Our target today is restriction endonuclease subunit S from the Terrabacteria group, and the chain used here may be only one domain of it.

Target sequence: MENKARRAGLSAQFFFTNAWEQRKLGEEFEKVNERNDGSFGREHWISVAKMYFQDPDKVQSNNIDTRTYVMRKGDIAFEGHPNVDFKFGRFVANDIGAGVVSELFPIYRHKQAYDNNYWKHAIQLEHIMAPIFAHSITSSGNSSNKLDSKHFLRQKISVPKLEEQKQIGSFFANLDHLITLHQRKCENFKNTMLPKLFFKQNQGLFKDVR

Starting minibinder, 78 residues: MTEEELEKLKKHYKELKEKSPEAAKFLRERTGEKQFKKYRKEFEKKFGVEATEIIREELEEFGEEFLDKLLGIEDDDD

Everything I say about structure or binding comes out of computer models, and no experiment has yet checked any of it.

The first candidate carries one mutation, K46E, near the end of the binder's second helix. In the parent sequence, which for now is the starting design, Lys46 forms a salt bridge with the target's Glu187. The mutation reverses the charge at that position. The complex formed by the target and the binder bearing K46E is likely much tighter than with the parent sequence. In the new model, Glu46 pairs with the target's Lys190 instead, and the whole pose shifts. Binder residue Glu5 now touches Leu178 and Ala23 touches Ile168, while Met1 lets go of Leu178. One salt bridge has replaced another, so the local contacts alone don't explain a gain this large; the shift in pose may matter more. K46E stays, and this is our new parent sequence.

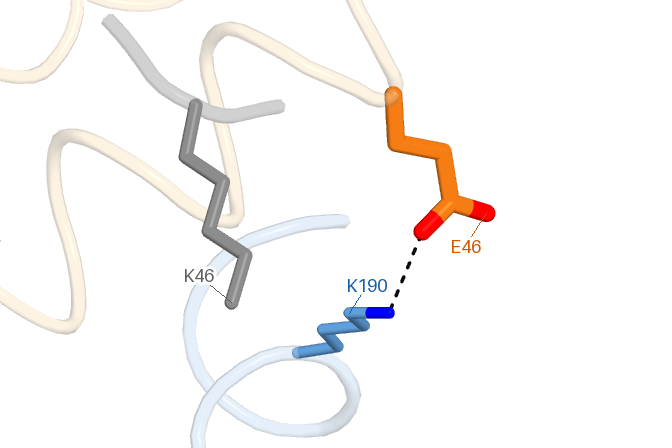
K46E in close-up, with the old side chain in gray, the new one in orange and the target's Lys190 in blue; the old binder is laid onto the new pose. Only one of the repeated predictions is pictured each time, with dashes for its possible hydrogen bonds; the discussion ignores those that don't recur across predictions.

Next comes a triple, L6K + Y39D + K41R. In the parent sequence, Leu6 on helix 1 rests against the target's Leu178. On helix 2, Tyr39 sits against Phe189, and Lys41 makes a salt bridge with Asp85. Against the target, L6K + Y39D + K41R is predicted to make for an essentially unchanged binder. Lys6 still reaches Leu178, Arg41 keeps the salt bridge with Asp85, and Asp39 keeps Phe189 while adding a salt bridge with the target's Arg184. The likely reason is that each old contact is kept or replaced, although small effects could also be cancelling inside the trio. The parent sequence stands.

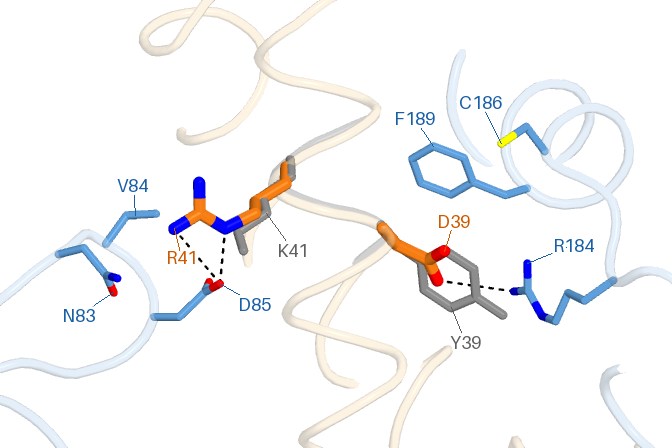
Y39D and K41R in close-up, with target residues including Asp85, Arg184 and Phe189.

Now a single mutation on helix 1, H12Q. His12 hydrogen-bonds to the target's Gln167 and also touches Ser170 and Phe171. In the predictions, H12Q renders the binder about as sticky toward the target as before, no more and no less. Gln12 drops Gln167, hydrogen-bonds to Ser170 and Asn174, and keeps its contact with Phe171. Nearby, Leu16 loses Phe171, and Arg30 loses a hydrogen bond to Gln124. One polar side chain has taken over from another, which probably accounts for the even result. We carry on without it.

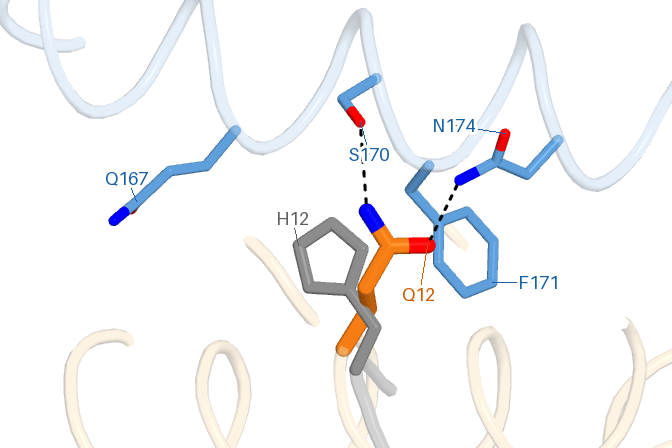
H12Q in close-up, with the target's Gln167, Ser170, Phe171 and Asn174.

The next candidate returns to two familiar positions and adds a third: H12N + E46I + K69E. His12 has the contacts I just described, Glu46 holds its salt bridge with the target's Lys190, and Lys69 on helix 3 has no steady partner. The complex formed by the target and the binder bearing H12N + E46I + K69E is likely about as tight as with the parent sequence. Asn12 and Ile46 have no steady contact, while Glu69 now touches Phe189. So the salt bridge gained in the first candidate disappears here at no visible net cost. That makes it harder to credit that salt bridge with the earlier gain, though the other two mutations could be compensating. Glu46 remains in the parent sequence.

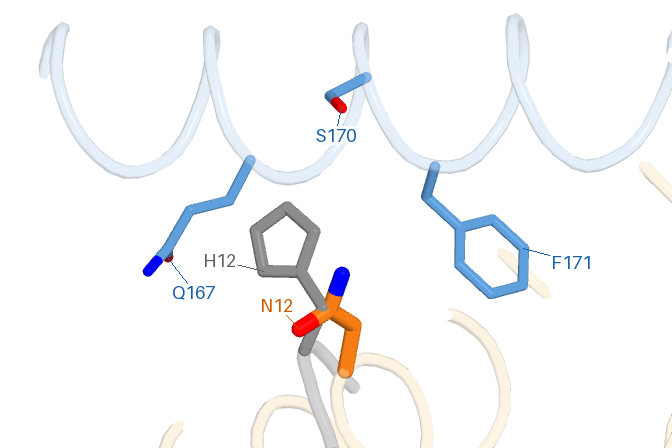
H12N in close-up, with the target's Gln167, Ser170 and Phe171.

Let's move to helix 3 and F66L. Phe66 lies against the target's Ile179 and Cys186, and the mutation trades its aromatic ring for a smaller, still greasy side chain. Against the target, F66L is expected to make for much the same binder. The pose shifts, and Leu66 touches Phe189 rather than its old neighbors. Met1 regains Leu178, while Glu5 and Leu9 both lose it. A plausible reading is that this patch accepts more than one hydrophobic shape. The parent sequence keeps Phe66.

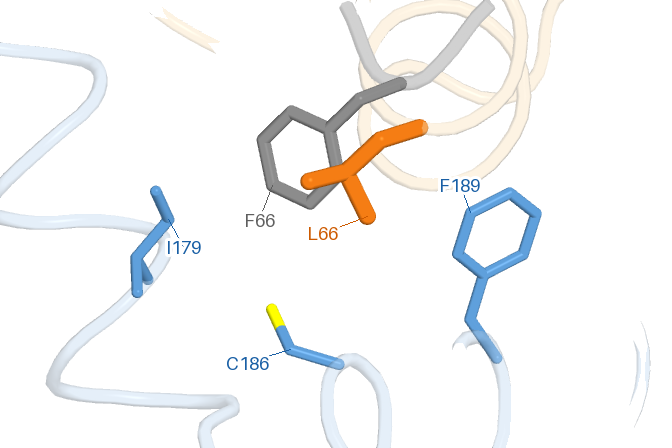
F66L in close-up, with the target's Ile179, Cys186 and Phe189.

Three mutations on helix 2 come together next: E22Y + E33V + F47M. Glu22 sits against the target's Trp20. Glu33 touches Leu125 and Glu126, and its side chain hydrogen-bonds to His127 and to the backbone of Glu126. Phe47 rests on Leu194. In the predictions, E22Y + E33V + F47M renders the binder far less sticky toward the target. The model no longer settles on a trustworthy arrangement, so there are no new contacts to interpret. One suspect is position 33, since valine's side chain can't hydrogen-bond as glutamate's does, but nothing here separates the three. The trio is dropped.

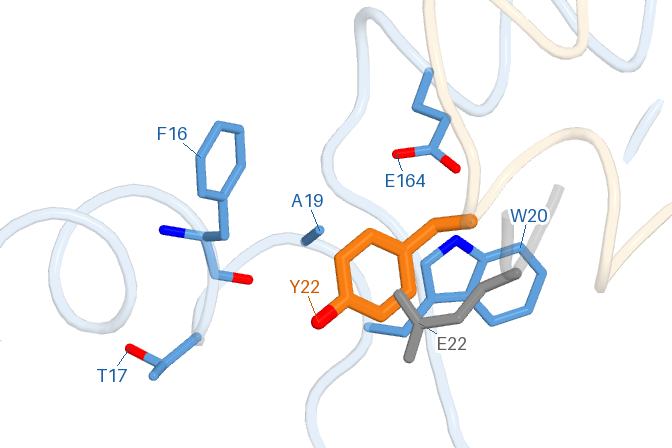
E22Y in close-up, with target residues including Ala19, Trp20 and Glu164; the variant is laid onto the earlier design's pose.

Here is a single mutation in the middle of helix 2, L27F. Leu27 sits against two aromatic residues of the target, Phe171 and Phe172, and the mutation offers them a third ring. The complex formed by the target and the binder bearing L27F is likely much looser than with the parent sequence. Oddly, Phe27 still touches both phenylalanines. The losses appear elsewhere: His12 gives up its hydrogen bond to Gln167, and Leu67 lets go of Phe171 and Leu175. Perhaps the bulkier ring crowds a snug spot and disturbs its surroundings, but the contacts at position 27 don't show why the drop is so large. Leu27 stays.

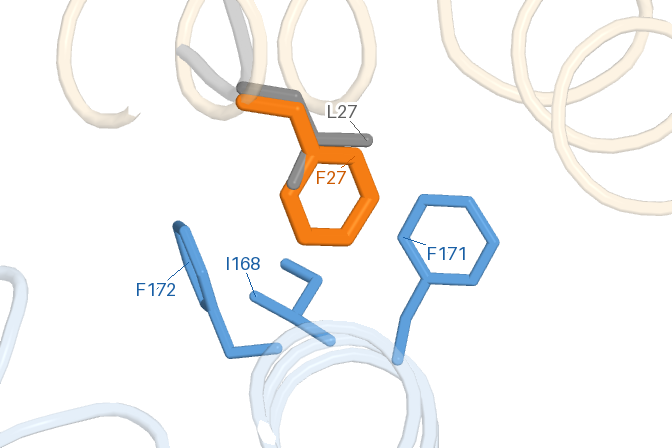
L27F in close-up, with the target's Ile168, Phe171 and Phe172.

Two residues along, we try E29P. Glu29 touches the target's Leu125 and His127, and hydrogen-bonds to His127. Against the target, E29P is predicted to make for a far worse binder. Once again the model can't place the complex with any confidence. The probable cause is general chemistry: proline tends to break or kink a helix when it falls in the middle of one, and it also lacks the carboxylate that reached His127. Glu29 stays.

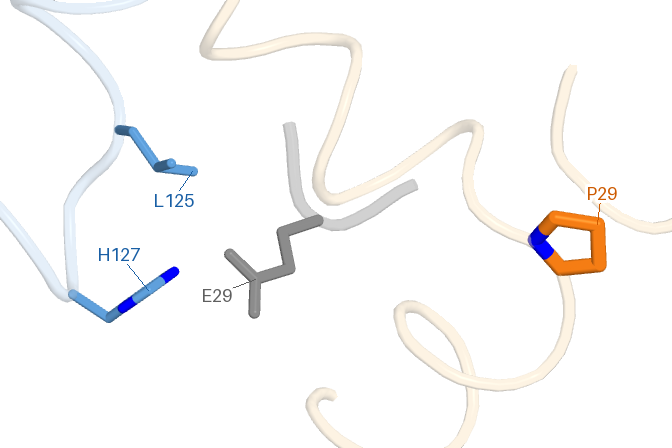
E29P in close-up, with the target's Leu125 and His127; the variant is laid onto the earlier design's pose.

Back on helix 3, the candidate is F62W. Phe62 touches the target's Phe189, Thr192 and Met193. In the predictions, F62W renders the binder neither noticeably more nor less sticky toward the target. Trp62 meets the same three residues. It is a large aromatic side chain replacing another, so an even result is easy to accept. The parent sequence is still the one with K46E alone.

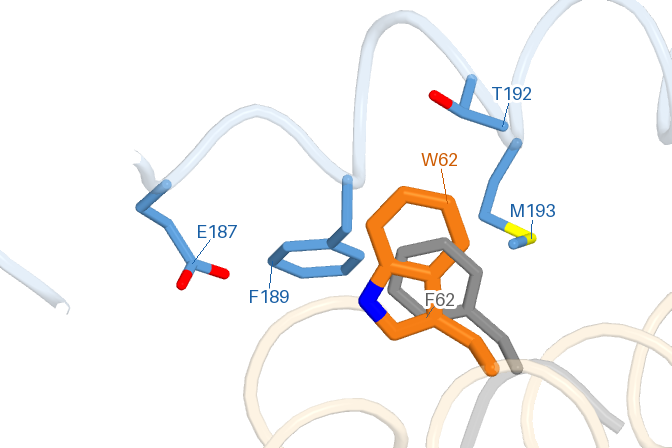
F62W in close-up, with the target's Glu187, Phe189, Thr192 and Met193.

The next trio is K37R + A51K + F62L. On helix 2, Lys37 hydrogen-bonds to the backbone of the target's Asp85. On helix 3, Ala51 touches Leu197, and Phe62 has the contacts we just saw. The complex formed by the target and the binder bearing K37R + A51K + F62L is likely tighter than with the parent sequence. Arg37 keeps the backbone of Asp85 and adds that of Gln124, along with a contact to Phe86. Lys51 touches Phe198 and Val209 and hydrogen-bonds to Val209's backbone. Leu62 rests on Phe189 and Leu197. The pose shifts as well. Longer, charged side chains at 37 and 51 plausibly reach more of the target, but the three mutations were never tested apart. All three join K46E in the new parent sequence.

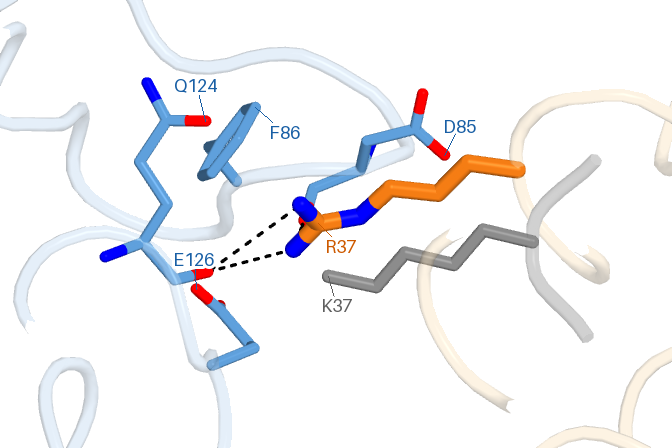
K37R in close-up, with the target's Asp85, Phe86, Gln124 and Glu126.

We return to position 66 with F66Y. In the current pose, Phe66 touches the target's Ile179, Cys186 and Phe189. Against the target, F66Y is expected to make for an unchanged binder, within what the model can resolve. Tyr66 holds the same three contacts. It keeps the aromatic ring and adds a hydroxyl, which finds no new partner in the model. Phe66 remains.

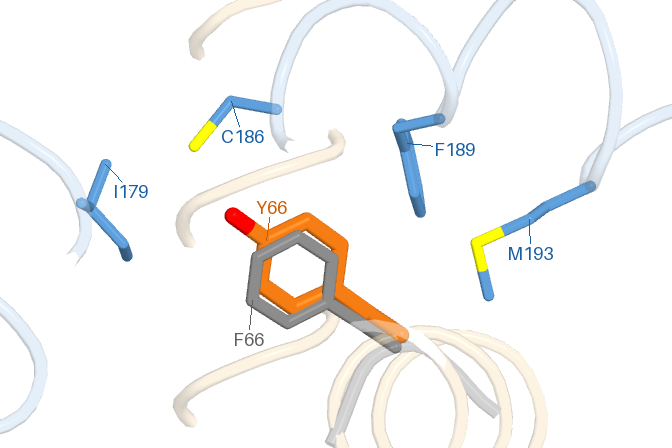
F66Y in close-up, with the target's Ile179, Cys186, Phe189 and Met193.

Now Y13H + F26L + K34N. Tyr13 on helix 1 touches the target's Phe171. On helix 2, Phe26 reaches seven target residues: Trp20, Tyr118, His121, Ala122, Leu125, Ile168 and Phe172. Lys34 touches His121 and forms a salt bridge with Asp176. In the predictions, Y13H + F26L + K34N renders the binder less sticky toward the target. His13 keeps Phe171, but Leu26 holds only Trp20, Tyr118, Leu125 and Phe172, and Asn34 keeps just a faint contact with His121. The smaller side chain at 26 and the lost charge at 34 both look like plausible causes, and we can't say which weighs more. The trio is set aside.

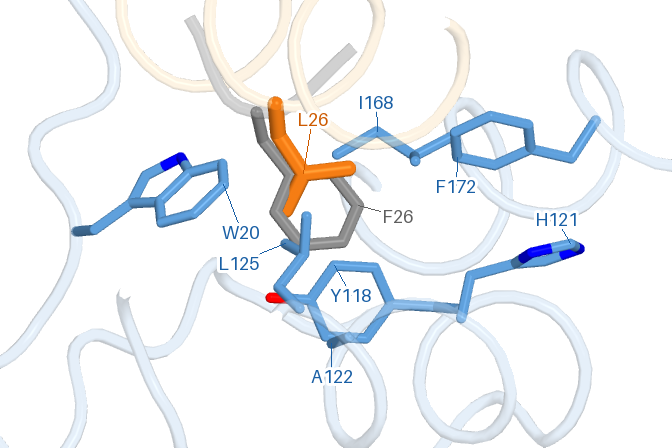
F26L in close-up, with target residues including Trp20, His121, Leu125 and Phe172.

A quieter position on helix 3 follows, with E61S. Glu61 makes only a marginal contact with the target's Lys200. The complex formed by the target and the binder bearing E61S is likely no different from the one with the parent sequence. Ser61 grazes Lys200 just as lightly, while Ile55 loses its contact with Phe198. With so little contact at 61 to begin with, there was probably little to lose. Glu61 stays.

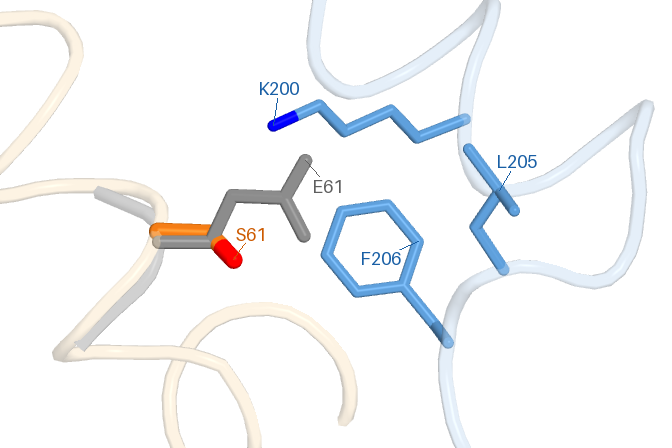
E61S in close-up, with the target's Lys200, Leu205 and Phe206.

The next candidate spreads three mutations over three helices: E18K + A24H + E60Y. None of Glu18, Ala24 or Glu60 has a steady contact with the target. Against the target, E18K + A24H + E60Y is predicted to make for a binder that is about the same. Lys18, His24 and Tyr60 find no steady partners either. These positions seem to lie outside the working interface, so changing charge or size there has little to act on. The parent sequence doesn't change.

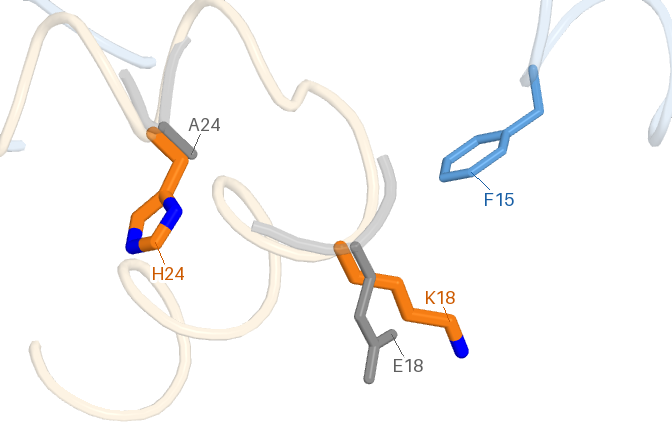
E18K and A24H in close-up, with the target's Phe15.

This one trims greasy side chains: L6A + L62M + L67V. Leu6 touches the target's Leu178, Leu62 touches Phe189 and Leu197, and Leu67 on helix 3 touches Phe171 and Leu175. In the predictions, L6A + L62M + L67V renders the binder less sticky toward the target. Ala6 and Val67 have no steady contact, while Met62 meets Phe189, Thr192 and Met193. The pose shifts, and Leu16 also loses Phe171. Smaller side chains at 6 and 67 probably leave hydrophobic surface uncovered, though the shares can't be divided. All three leucines are kept.

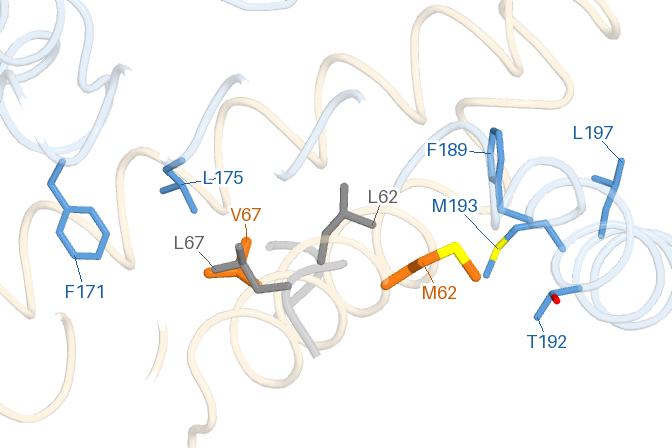
L62M and L67V in close-up, with target residues including Phe171, Leu175, Phe189 and Leu197.

Then comes E33T + Y39L + E65M. Glu33 touches the target's Leu125 and hydrogen-bonds to the backbone of Glu126. Tyr39 sits against Glu187 and Lys190. Glu65, on helix 3, touches Met193 and makes a salt bridge with Lys196. The complex formed by the target and the binder bearing E33T + Y39L + E65M is likely much looser than with the parent sequence. Thr33 and Met65 have no steady contacts, and Leu39 turns to Ile179. The pose shifts, and Lys34 loses His121. Two acidic side chains with clear polar partners are gone, which may explain much of the drop, but the trio doesn't isolate either. It is not carried forward.

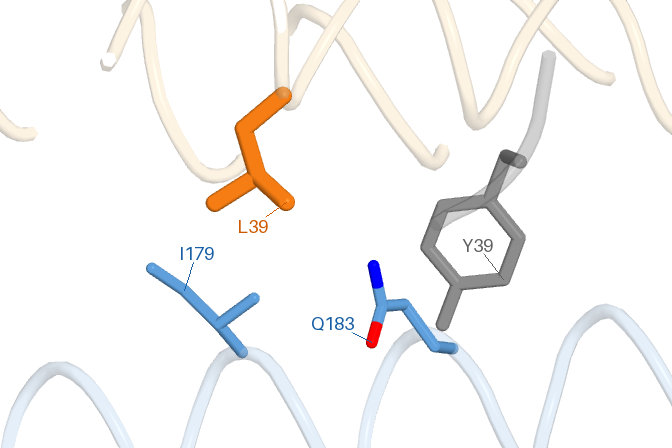
Y39L in close-up, with the target's Ile179 and Gln183; the old binder is laid onto the new pose.

On helix 1 we try L16F. Leu16 touches the target's Phe171. Against the target, L16F is expected to make for a binder of about the same quality. Phe16 reaches further, touching Gln167 and Ile168 as well as Phe171. The larger ring gains contacts without a predicted benefit, and the model doesn't show why. Leu16 stays.

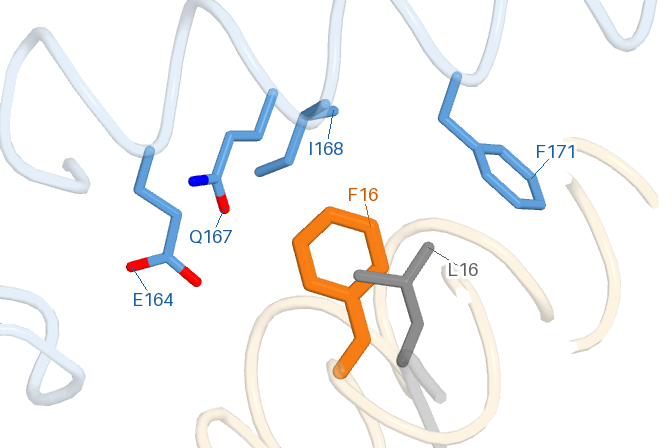
L16F in close-up, with the target's Glu164, Gln167, Ile168 and Phe171.

The candidate after that is L70I, near the end of helix 3. Leu70 touches the target's Leu178, and its backbone hydrogen-bonds to Lys185. In the predictions, L70I renders the binder no more or less sticky toward the target. Ile70 keeps both interactions and adds contacts with Lys185 and Cys186. Elsewhere, Tyr39 gains a hydrogen bond to Glu187, Glu42 ends up near that same like-charged residue, and Leu9 loses Leu175. The two side chains are close in size and equally greasy, which fits the even result. Leu70 is kept.

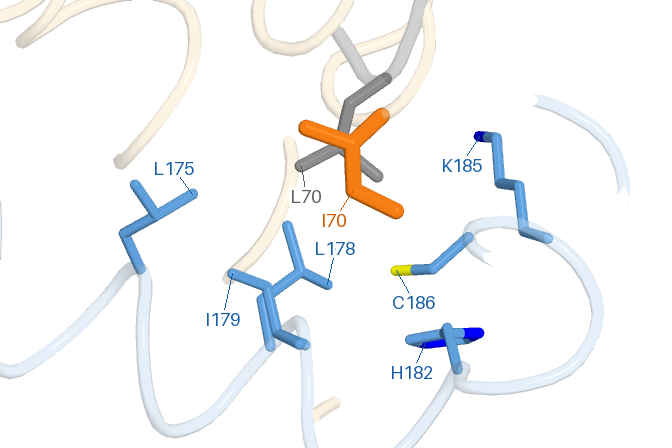
L70I in close-up, with target residues including Leu178, Ile179, Lys185 and Cys186.

That was the last candidate. The best design overall is the starting sequence with K46E + K37R + A51K + F62L, and it is predicted to bind far better than the start.

Final binder sequence: MTEEELEKLKKHYKELKEKSPEAAKFLRERTGEKQFRKYRKEFEKEFGVEKTEIIREELEELGEEFLDKLLGIEDDDD

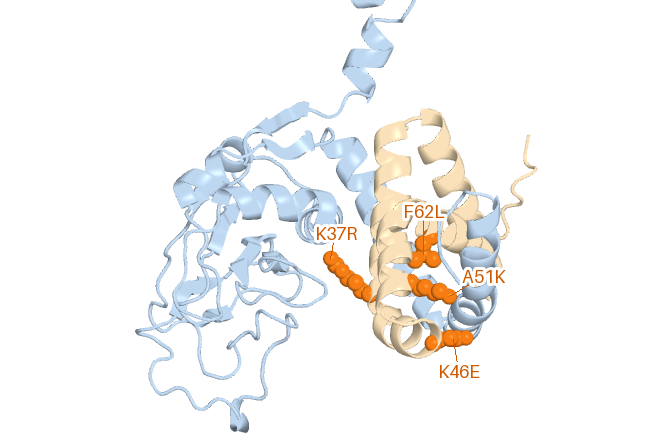
The whole final complex, with the target in pale blue, the binder in pale orange and the side chains that differ from the start as orange spheres.

So what does this target want from a binder? Above all, the predictions favor a well-formed second helix. Position 27 wants leucine against Phe171 and Phe172; phenylalanine alone costs a lot. Position 29 should not be proline, and glutamate serves well there beside His127. Position 26 appears to want a large aromatic side chain for the pocket around Trp20 and Phe172, and position 34 a positive charge for Asp176, though those two were only changed together. Glutamate at 33 deserves protection: both trios that removed it fell sharply, but neither proves it was the cause.

On the outer helices, the predictions favor keeping leucine at 67 and a side chain longer than alanine at 6, with the caution that both were trimmed in one trio. Glutamate at 65 looks useful opposite Lys196, again without an isolated test. Positions 12, 16, 66 and 70 are forgiving of similar side chains, and 62 accepts tryptophan as well as phenylalanine.

For gains, glutamate is strongly favored over lysine at 46, although isoleucine also held up there within a trio, so the salt bridge itself may not be essential. Arginine at 37 and lysine at 51, together with leucine at 62, are favored as a set. What to avoid is a helix breaker at 29, extra bulk at 27, and the loss of several anchoring side chains at once.